# Shaping a nanobody interface with a DUF3060 protein

The target is a DUF3060 domain-containing protein from Mycobacteriaceae, and the sequence used here may represent one domain of it. The site is a patch of β-strands and adjoining loops, where hydrophobic side chains lie beside acidic ones.

Target sequence: MPPGSTFSVSGTHKQVAVYCDECSVNVSGVSNTVEILGNCDTLTVSGVENAVTVDTAVKIGVSGFDNRVTYHSGEPDVSKSGNNNTVQQG

The binder is a nanobody, a single antibody domain whose framework carries the loops CDR1, CDR2 and CDR3.

Starting nanobody: QVQLVESGGGVVQPGRSLRLSCAASGFLFEPFAMGWYRQAPGKQRELVARIIIKTGYINYADSVKGRFTISRDNSKNTMYLQMNSLKPEDTAVYYCAAFTTRRPGLLETHWGQGTQVTVSS

A model of the two together, with the target as the first chain:
Amino acid sequence: MPPGSTFSVSGTHKQVAVYCDECSVNVSGVSNTVEILGNCDTLTVSGVENAVTVDTAVKIGVSGFDNRVTYHSGEPDVSKSGNNNTVQQG
Amino acid sequence: QVQLVESGGGVVQPGRSLRLSCAASGFLFEPFAMGWYRQAPGKQRELVARIIIKTGYINYADSVKGRFTISRDNSKNTMYLQMNSLKPEDTAVYYCAAFTTRRPGLLETHWGQGTQVTVSS
Repeated sequence: MPPGSTFSVSGTHKQVAVYCDECSVNVSGVSNTVEILGNCDTLTVSGVENAVTVDTAVKIGVSGFDNRVTYHSGEPDVSKSGNNNTVQQG
Repeated sequence: QVQLVESGGGVVQPGRSLRLSCAASGFLFEPFAMGWYRQAPGKQRELVARIIIKTGYINYADSVKGRFTISRDNSKNTMYLQMNSLKPEDTAVYYCAAFTTRRPGLLETHWGQGTQVTVSS
């Protein structure tokens, strides 16, 4: 995904891998699994029970319920709301 | 159909070395990336090392930098993970992964069945 573009995942039980070069990624829906290779500008996760990993991100926003976000390195600016959401380095 | 088969796992003492192999077959085109992931009991699967095939860029987890080295033998479609100075916290099932292009920017992930690495006294 080129710089400035936005990639969106929605639906239920989707499994997606994407290469991001300073793109933005939106994840919504239920029980989706998303792996983002590369450097993301803005990662936004909303919905229920989504699992998202990213190499690096500038900003990470999570809302909804039971979402899990993992970043592999860097120091993203993290915003969390909703219930039982996690954002951690792994 | 893509198939990934890991080998080289085992039980070793701390400080020792292991070399993992991933034999890959069934690619229609060269994969976008290949890598090693691991999962310890009660934890989620985590990146260990991944290489972008066209550029040679390698991403290592901080916990393994300087100890582990990913490499490939293009003639055999085999990827390796050299694991030196092993620690008990490296104990996990290690998975080979390949990322193939479905269309520009969108990848399909393929996993092997995993190989157990146990580091204990």

Residues are numbered sequentially along each chain, not by an antibody scheme. All structures and binding effects described here are computed, and none has been measured.

In the starting model, the binder's CDR3 forms backbone hydrogen bonds with a target strand, Gly105 pairing with target Tyr19 and Leu107 with target Ala17. The binder's Arg50, Phe99 and Leu107 gather around target Leu37. Nearby, binder Arg50 forms a salt bridge with target Asp55, and binder Tyr37 forms a hydrogen bond with target Glu35.

Each round makes one or more substitutions in the template, the best nanobody so far, and is judged against it. Substituted residues always belong to the binder.

## The CDR2 salt bridge and the CDR3 strand contacts

Round 1 changes Arg50 to Thr in CDR2, and the modelled interface deteriorates sharply. In the template, the long arginine side chain lies against target Leu37 and delivers a positive charge to target Asp55. Threonine is short and neutral, so it probably fills neither role. The variant cannot be placed reliably on the target, which leaves its own contacts unknown.

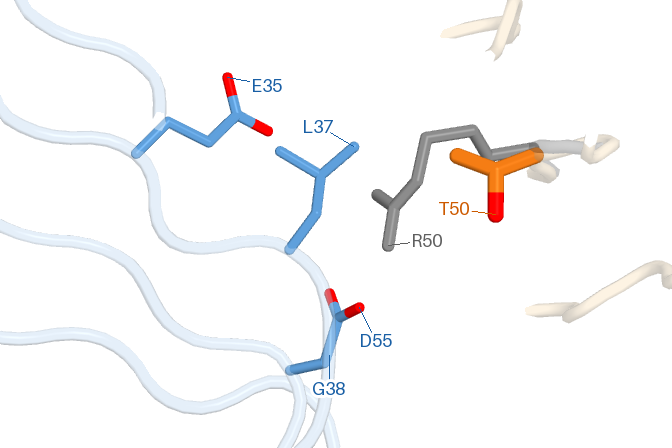
Arg50 to Thr, overlaid on the template's pose near target Glu35, Leu37, Gly38 and Asp55, with the old side chain gray, the new one orange and target residues blue. Here and below, any dashes link polar atoms that lie close in one sampled model; the text counts only contacts that most of the models share.

Round 2 changes Leu107 to Phe in CDR3, with a large deterioration of the modelled interface. Besides its backbone hydrogen bond, the leucine nestles among target Ala17, Val18 and Leu37. Phenylalanine is also hydrophobic, yet no dependable binding arrangement emerges. A broad, rigid ring may simply not fit a space that accepts branched leucine.

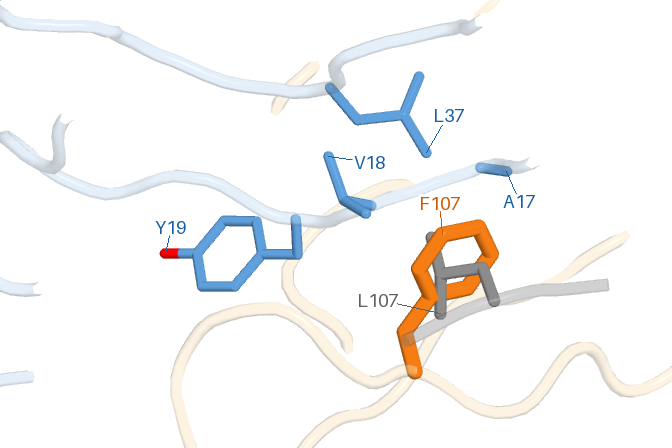
Leu107 to Phe beside target Ala17, Val18, Tyr19 and Leu37.

Round 3 combines Phe99 to Tyr, Gly105 to Glu and Leu107 to Asn, and the modelled interface deteriorates severely. The template's Phe99 rests on target Ala17, Glu35 and Leu37, sharing a largely nonpolar patch with binder Leu107. The variant has no trustworthy placement. Burying new polar groups could be costly, as could giving position 105 a side chain, but these effects cannot be separated.

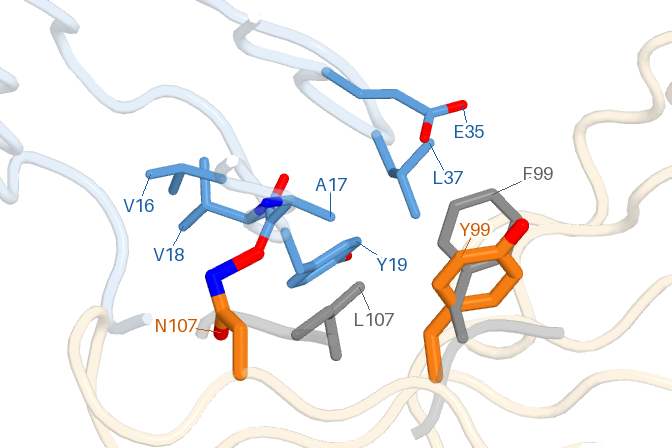
Leu107 to Asn and Phe99 to Tyr, with target Val16 through Tyr19, Glu35 and Leu37.

In round 4, Arg50 to Leu, Leu106 to Tyr and Leu107 to Val make the modelled interface far worse, leaving the binder's position uncertain. The substitutions remove the charge facing target Asp55, enlarge the side chain touching target Phe7 and shorten the one that meets target Val18. Given round 1, losing the arginine might be enough to explain this.

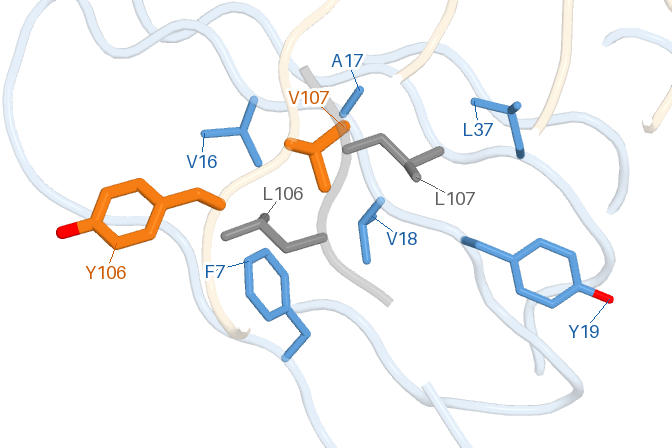
Leu107 to Val and Leu106 to Tyr, overlaid on the template's pose near target Phe7, Val16 through Tyr19 and Leu37.

Round 5 introduces Phe32 to Val, Arg50 to Ile and Phe99 to Arg. The modelled interface deteriorates greatly, and no convincing complex is predicted. CDR1 gives up the ring that leans on target Tyr19, while position 50 loses its charge. Arginine at 99 could in principle pair with target Glu35, but it would also bring charge onto nonpolar Ala17 and Leu37 of the target. No single substitution can be blamed.

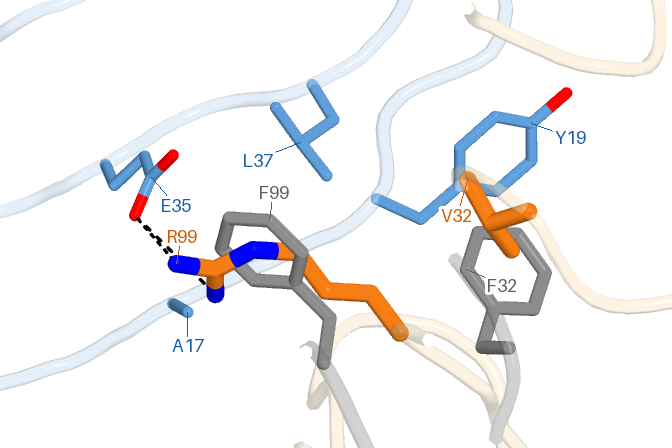
Phe99 to Arg and Phe32 to Val, with target Ala17, Tyr19, Glu35 and Leu37.

With Arg50 to Asn, Phe99 to Tyr and Gly105 to Leu, round 6 shows a steep deterioration of the modelled interface, and the docking is unresolved. Asparagine can form hydrogen bonds but cannot reproduce a salt bridge to target Asp55. The added hydroxyl at 99 and the added bulk near target Tyr19 may also contribute.

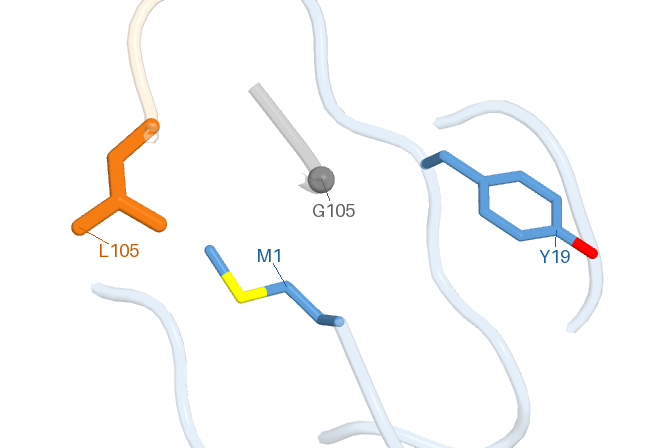
Gly105 to Leu, overlaid on the template's pose near target Met1 and Tyr19.

Round 7 makes Phe99 to Leu, Leu106 to Val and Glu108 to Tyr, and the modelled interface deteriorates heavily. The binder finds no reliable position even with Arg50 and Leu107 intact. Smaller side chains at 99 and 106 may cover target Leu37 and Phe7 less well. Glu108 has no stable target contact, although replacing it could still affect the loop.

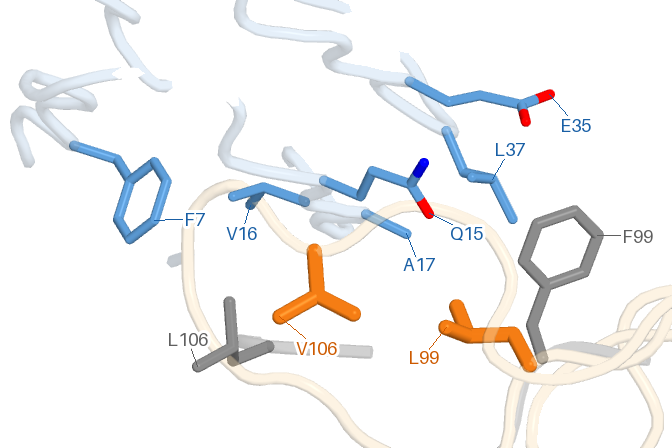
Phe99 to Leu and Leu106 to Val, overlaid on the template's pose near target Phe7, Ala17, Glu35 and Leu37.

Round 8 brings Gly105 to Pro, Leu106 to Ile and Leu107 to Arg. The result is a far poorer modelled interface with no well-defined arrangement. Proline restricts the backbone and lacks an amide hydrogen, which could disturb the pairing with target Tyr19. Arginine would put a charge in the leucine's hydrophobic niche. Both are plausible causes, and neither is tested alone.

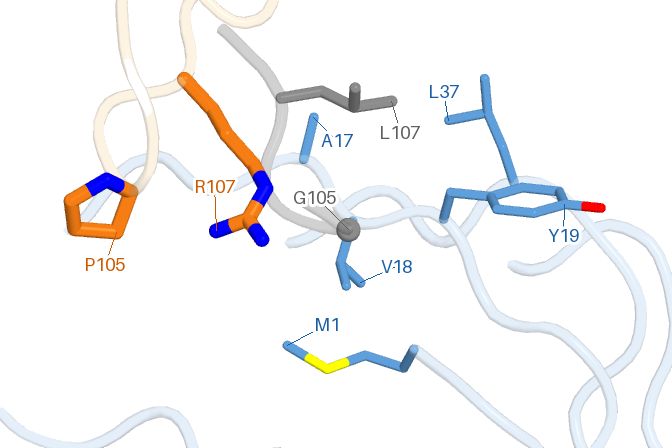
Leu107 to Arg and Gly105 to Pro, overlaid on the template's pose near target Met1, Ala17, Val18, Tyr19 and Leu37.

Round 9 changes only Arg50 to Val, and the modelled interface deteriorates drastically. Valine might offer nonpolar contact to target Leu37, but it cannot pair with target Asp55, and no credible placement results. Polar threonine and nonpolar valine fare alike, suggesting that reach, charge or both matter here. The starting design remains the template.

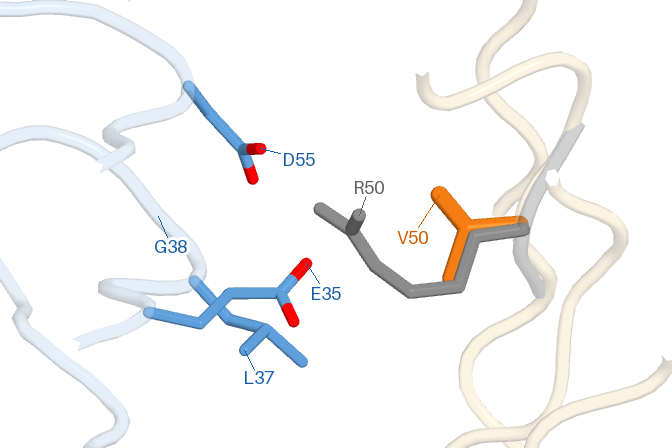
Arg50 to Val, overlaid on the template's pose near target Glu35, Leu37, Gly38 and Asp55.

## CDR1 and CDR2 around target Tyr19, Leu37 and Asn39

Round 10 changes Ile52 to Phe in CDR2, and the modelled interface improves. The isoleucine makes no consistent contact, whereas the phenylalanine reaches target Tyr19 and Leu37. Its ring probably extends the hydrophobic cluster that the other loops already form on these residues. This variant becomes the template.

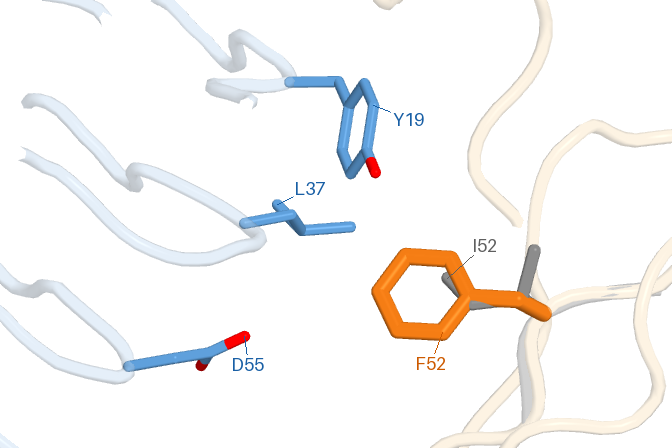
Ile52 to Phe beside target Tyr19, Leu37 and Asp55.

In round 11, Phe32 to Leu leaves the modelled interface essentially unchanged. Either side chain rests against target Tyr19, so this contact does not appear to require a ring. Elsewhere, binder Asn59 meets target Asp55, binder Asp62 gains a backbone hydrogen bond to target Gly90, and binder Leu107 reaches target Tyr19, while binder Leu106 leaves target Phe7. These shifts bring no net benefit, and the template keeps Phe32.

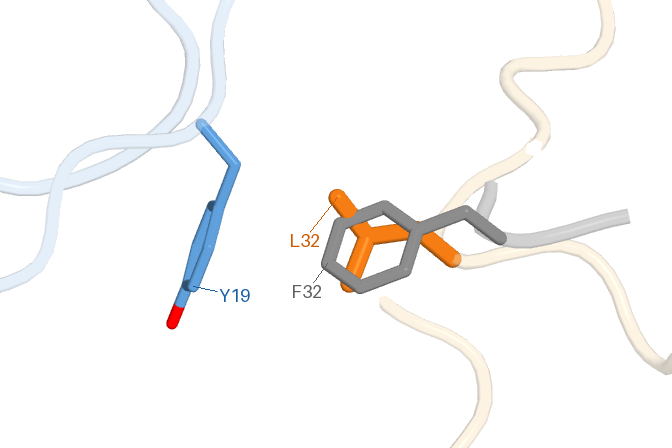
Phe32 to Leu beside target Tyr19.

Round 12 changes Ala33 to Phe in CDR1, and the modelled interface deteriorates sharply. The alanine only grazes target Leu37, and the variant cannot be positioned with any certainty. A light contact need not mean spare room: binder residues 50, 52, 99 and 107 already surround that leucine, so another ring probably crowds them.

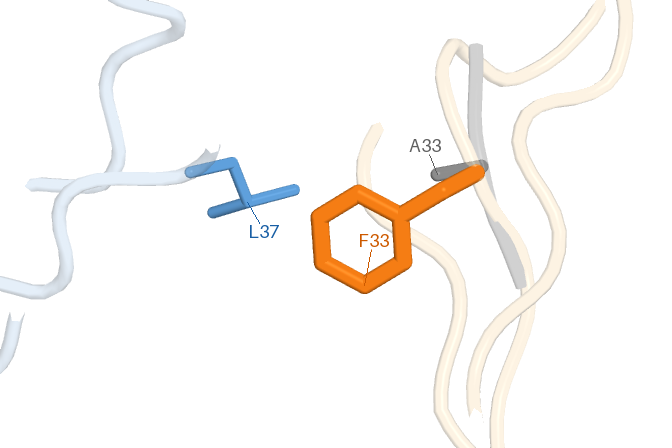
Ala33 to Phe, overlaid on the template's pose near target Leu37.

Round 13 changes Tyr57 to Lys in CDR2, giving an improved modelled interface. The tyrosine has no persistent contact, and the lysine merely brushes target Asn39, which hardly explains the gain. A positive charge may suit this acidic surface, although no salt bridge from the lysine appears. Lys57 joins Phe52 in the template.

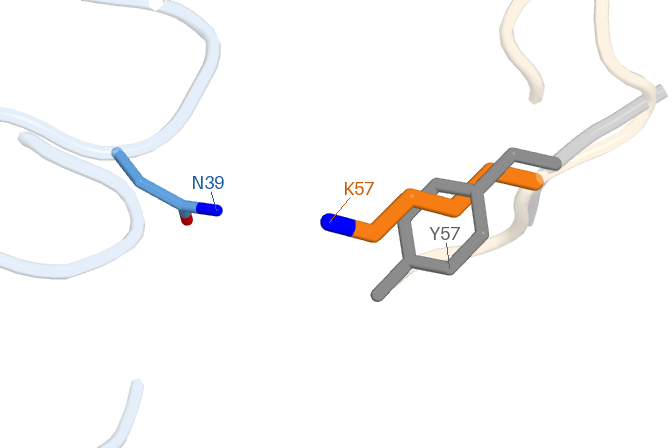
Tyr57 to Lys beside target Asn39.

## CDR3 along the target strand

Round 14 makes Gly105 to Leu on its own, and the modelled interface deteriorates. Position 105 loses its backbone hydrogen bond to target Tyr19, and the new side chain touches target Met1 instead. Glycine may permit a backbone shape that leucine disfavors. Binder Asp62 gains its bond to target Gly90 and binder Leu107 its contact with target Tyr19, but these do not compensate, so Gly105 stays.

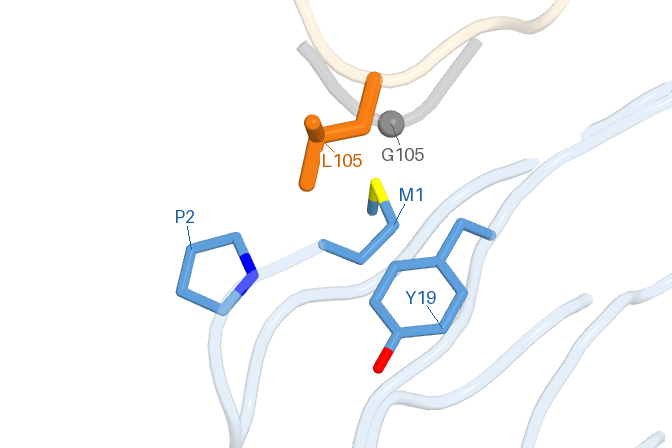
Gly105 to Leu beside target Met1, Pro2 and Tyr19.

Leu107 to Trp, in round 15, causes a large deterioration of the modelled interface. Where leucine fits against target Ala17, Val18 and Leu37, tryptophan yields no reliable complex. Together with round 2, this suggests that the niche has little room for aromatic rings.

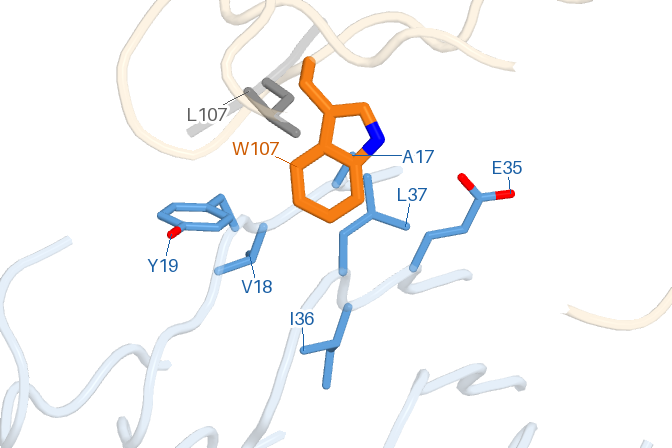
Leu107 to Trp among target Ala17, Val18, Tyr19, Glu35, Ile36 and Leu37.

Round 16 changes Leu107 to Asp, and the modelled interface deteriorates severely, with the binding geometry left undetermined. Excess bulk cannot be the reason here. Aspartate probably sacrifices nonpolar contact while pressing a charge against target Val18 and Leu37. The position seems to need both the shape and the hydrophobicity of leucine, which the template retains.

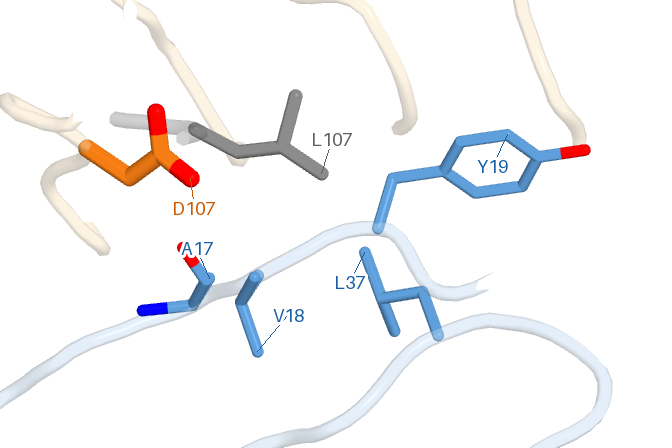
Leu107 to Asp beside target Ala17, Val18, Tyr19 and Leu37.

## The CDR1 rim

Round 17 combines Leu28 to Thr, Phe29 to Asp and Phe32 to Leu, and the modelled interface improves. Positions 28 and 29 make no lasting target contact before or after, while Leu32 maintains the contact with target Tyr19. Binder Asn59 now meets target Asp55, and binder Asp62 lies against target Gly90 with a backbone hydrogen bond. Binder Phe99 loses touch with target Glu35.

Similar gains bring no benefit in round 11, so the contacts do not clearly explain this result. Because Phe32 to Leu alone is neutral on that earlier template, the polar residues at 28 and 29 may help indirectly, perhaps through loop shape. The improvement belongs to the combination, and all three substitutions are kept.

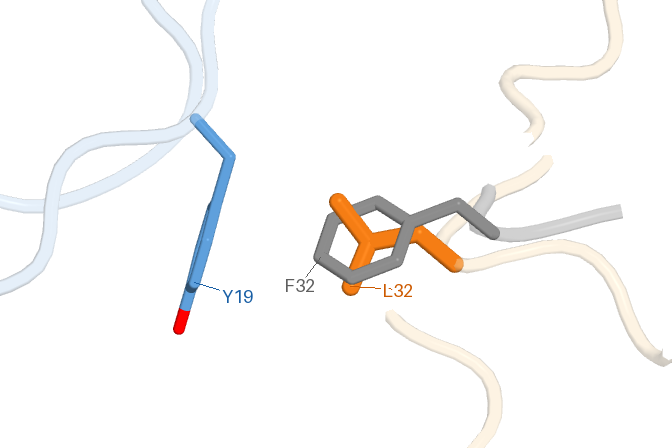
Phe32 to Leu, shown with target Tyr19.

## The assembled interface

The best design overall is the round 17 variant, which carries Leu28 to Thr, Phe29 to Asp, Phe32 to Leu, Ile52 to Phe and Tyr57 to Lys. Its modelled interface is far better than that of the start and is predicted with confidence.

Final nanobody: QVQLVESGGGVVQPGRSLRLSCAASGFTDEPLAMGWYRQAPGKQRELVARIFIKTGKINYADSVKGRFTISRDNSKNTMYLQMNSLKPEDTAVYYCAAFTTRRPGLLETHWGQGTQVTVSS

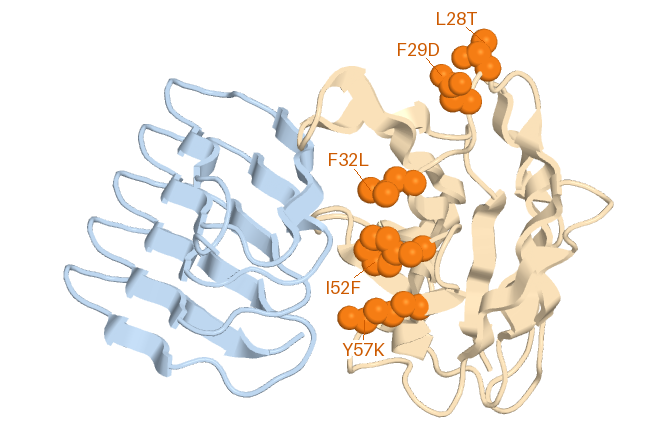
The final complex, with the target pale blue, the binder pale orange and side chains that differ from the start as orange spheres.

The predictions favor a binder that covers target Ala17, Val18, Tyr19 and Leu37 with closely fitted hydrophobic side chains: leucine at 107, phenylalanine at 52, and leucine or phenylalanine at 32. Binder Phe99 belongs to this cluster too, although it is only ever replaced alongside other residues. Glycine at 105 is favored for the backbone pairing that positions 105 and 107 make with the target strand.

Beside this core, the predictions favor arginine at 50, which in the final model forms salt bridges with target Glu35 and Asp55. Lysine at 57 is also favored, as are Thr28 and Asp29 in combination with Leu32. The binder's Tyr37, Leu47, Asn59 and Asp62 contact target Glu35, His72, Asp55 and Gly90 respectively, but their importance is untested.

The changes to avoid, according to the predictions, are a short neutral side chain at 50, an aromatic or acidic one at 107, a large ring at 33 and a bulky replacement such as leucine for the glycine at 105.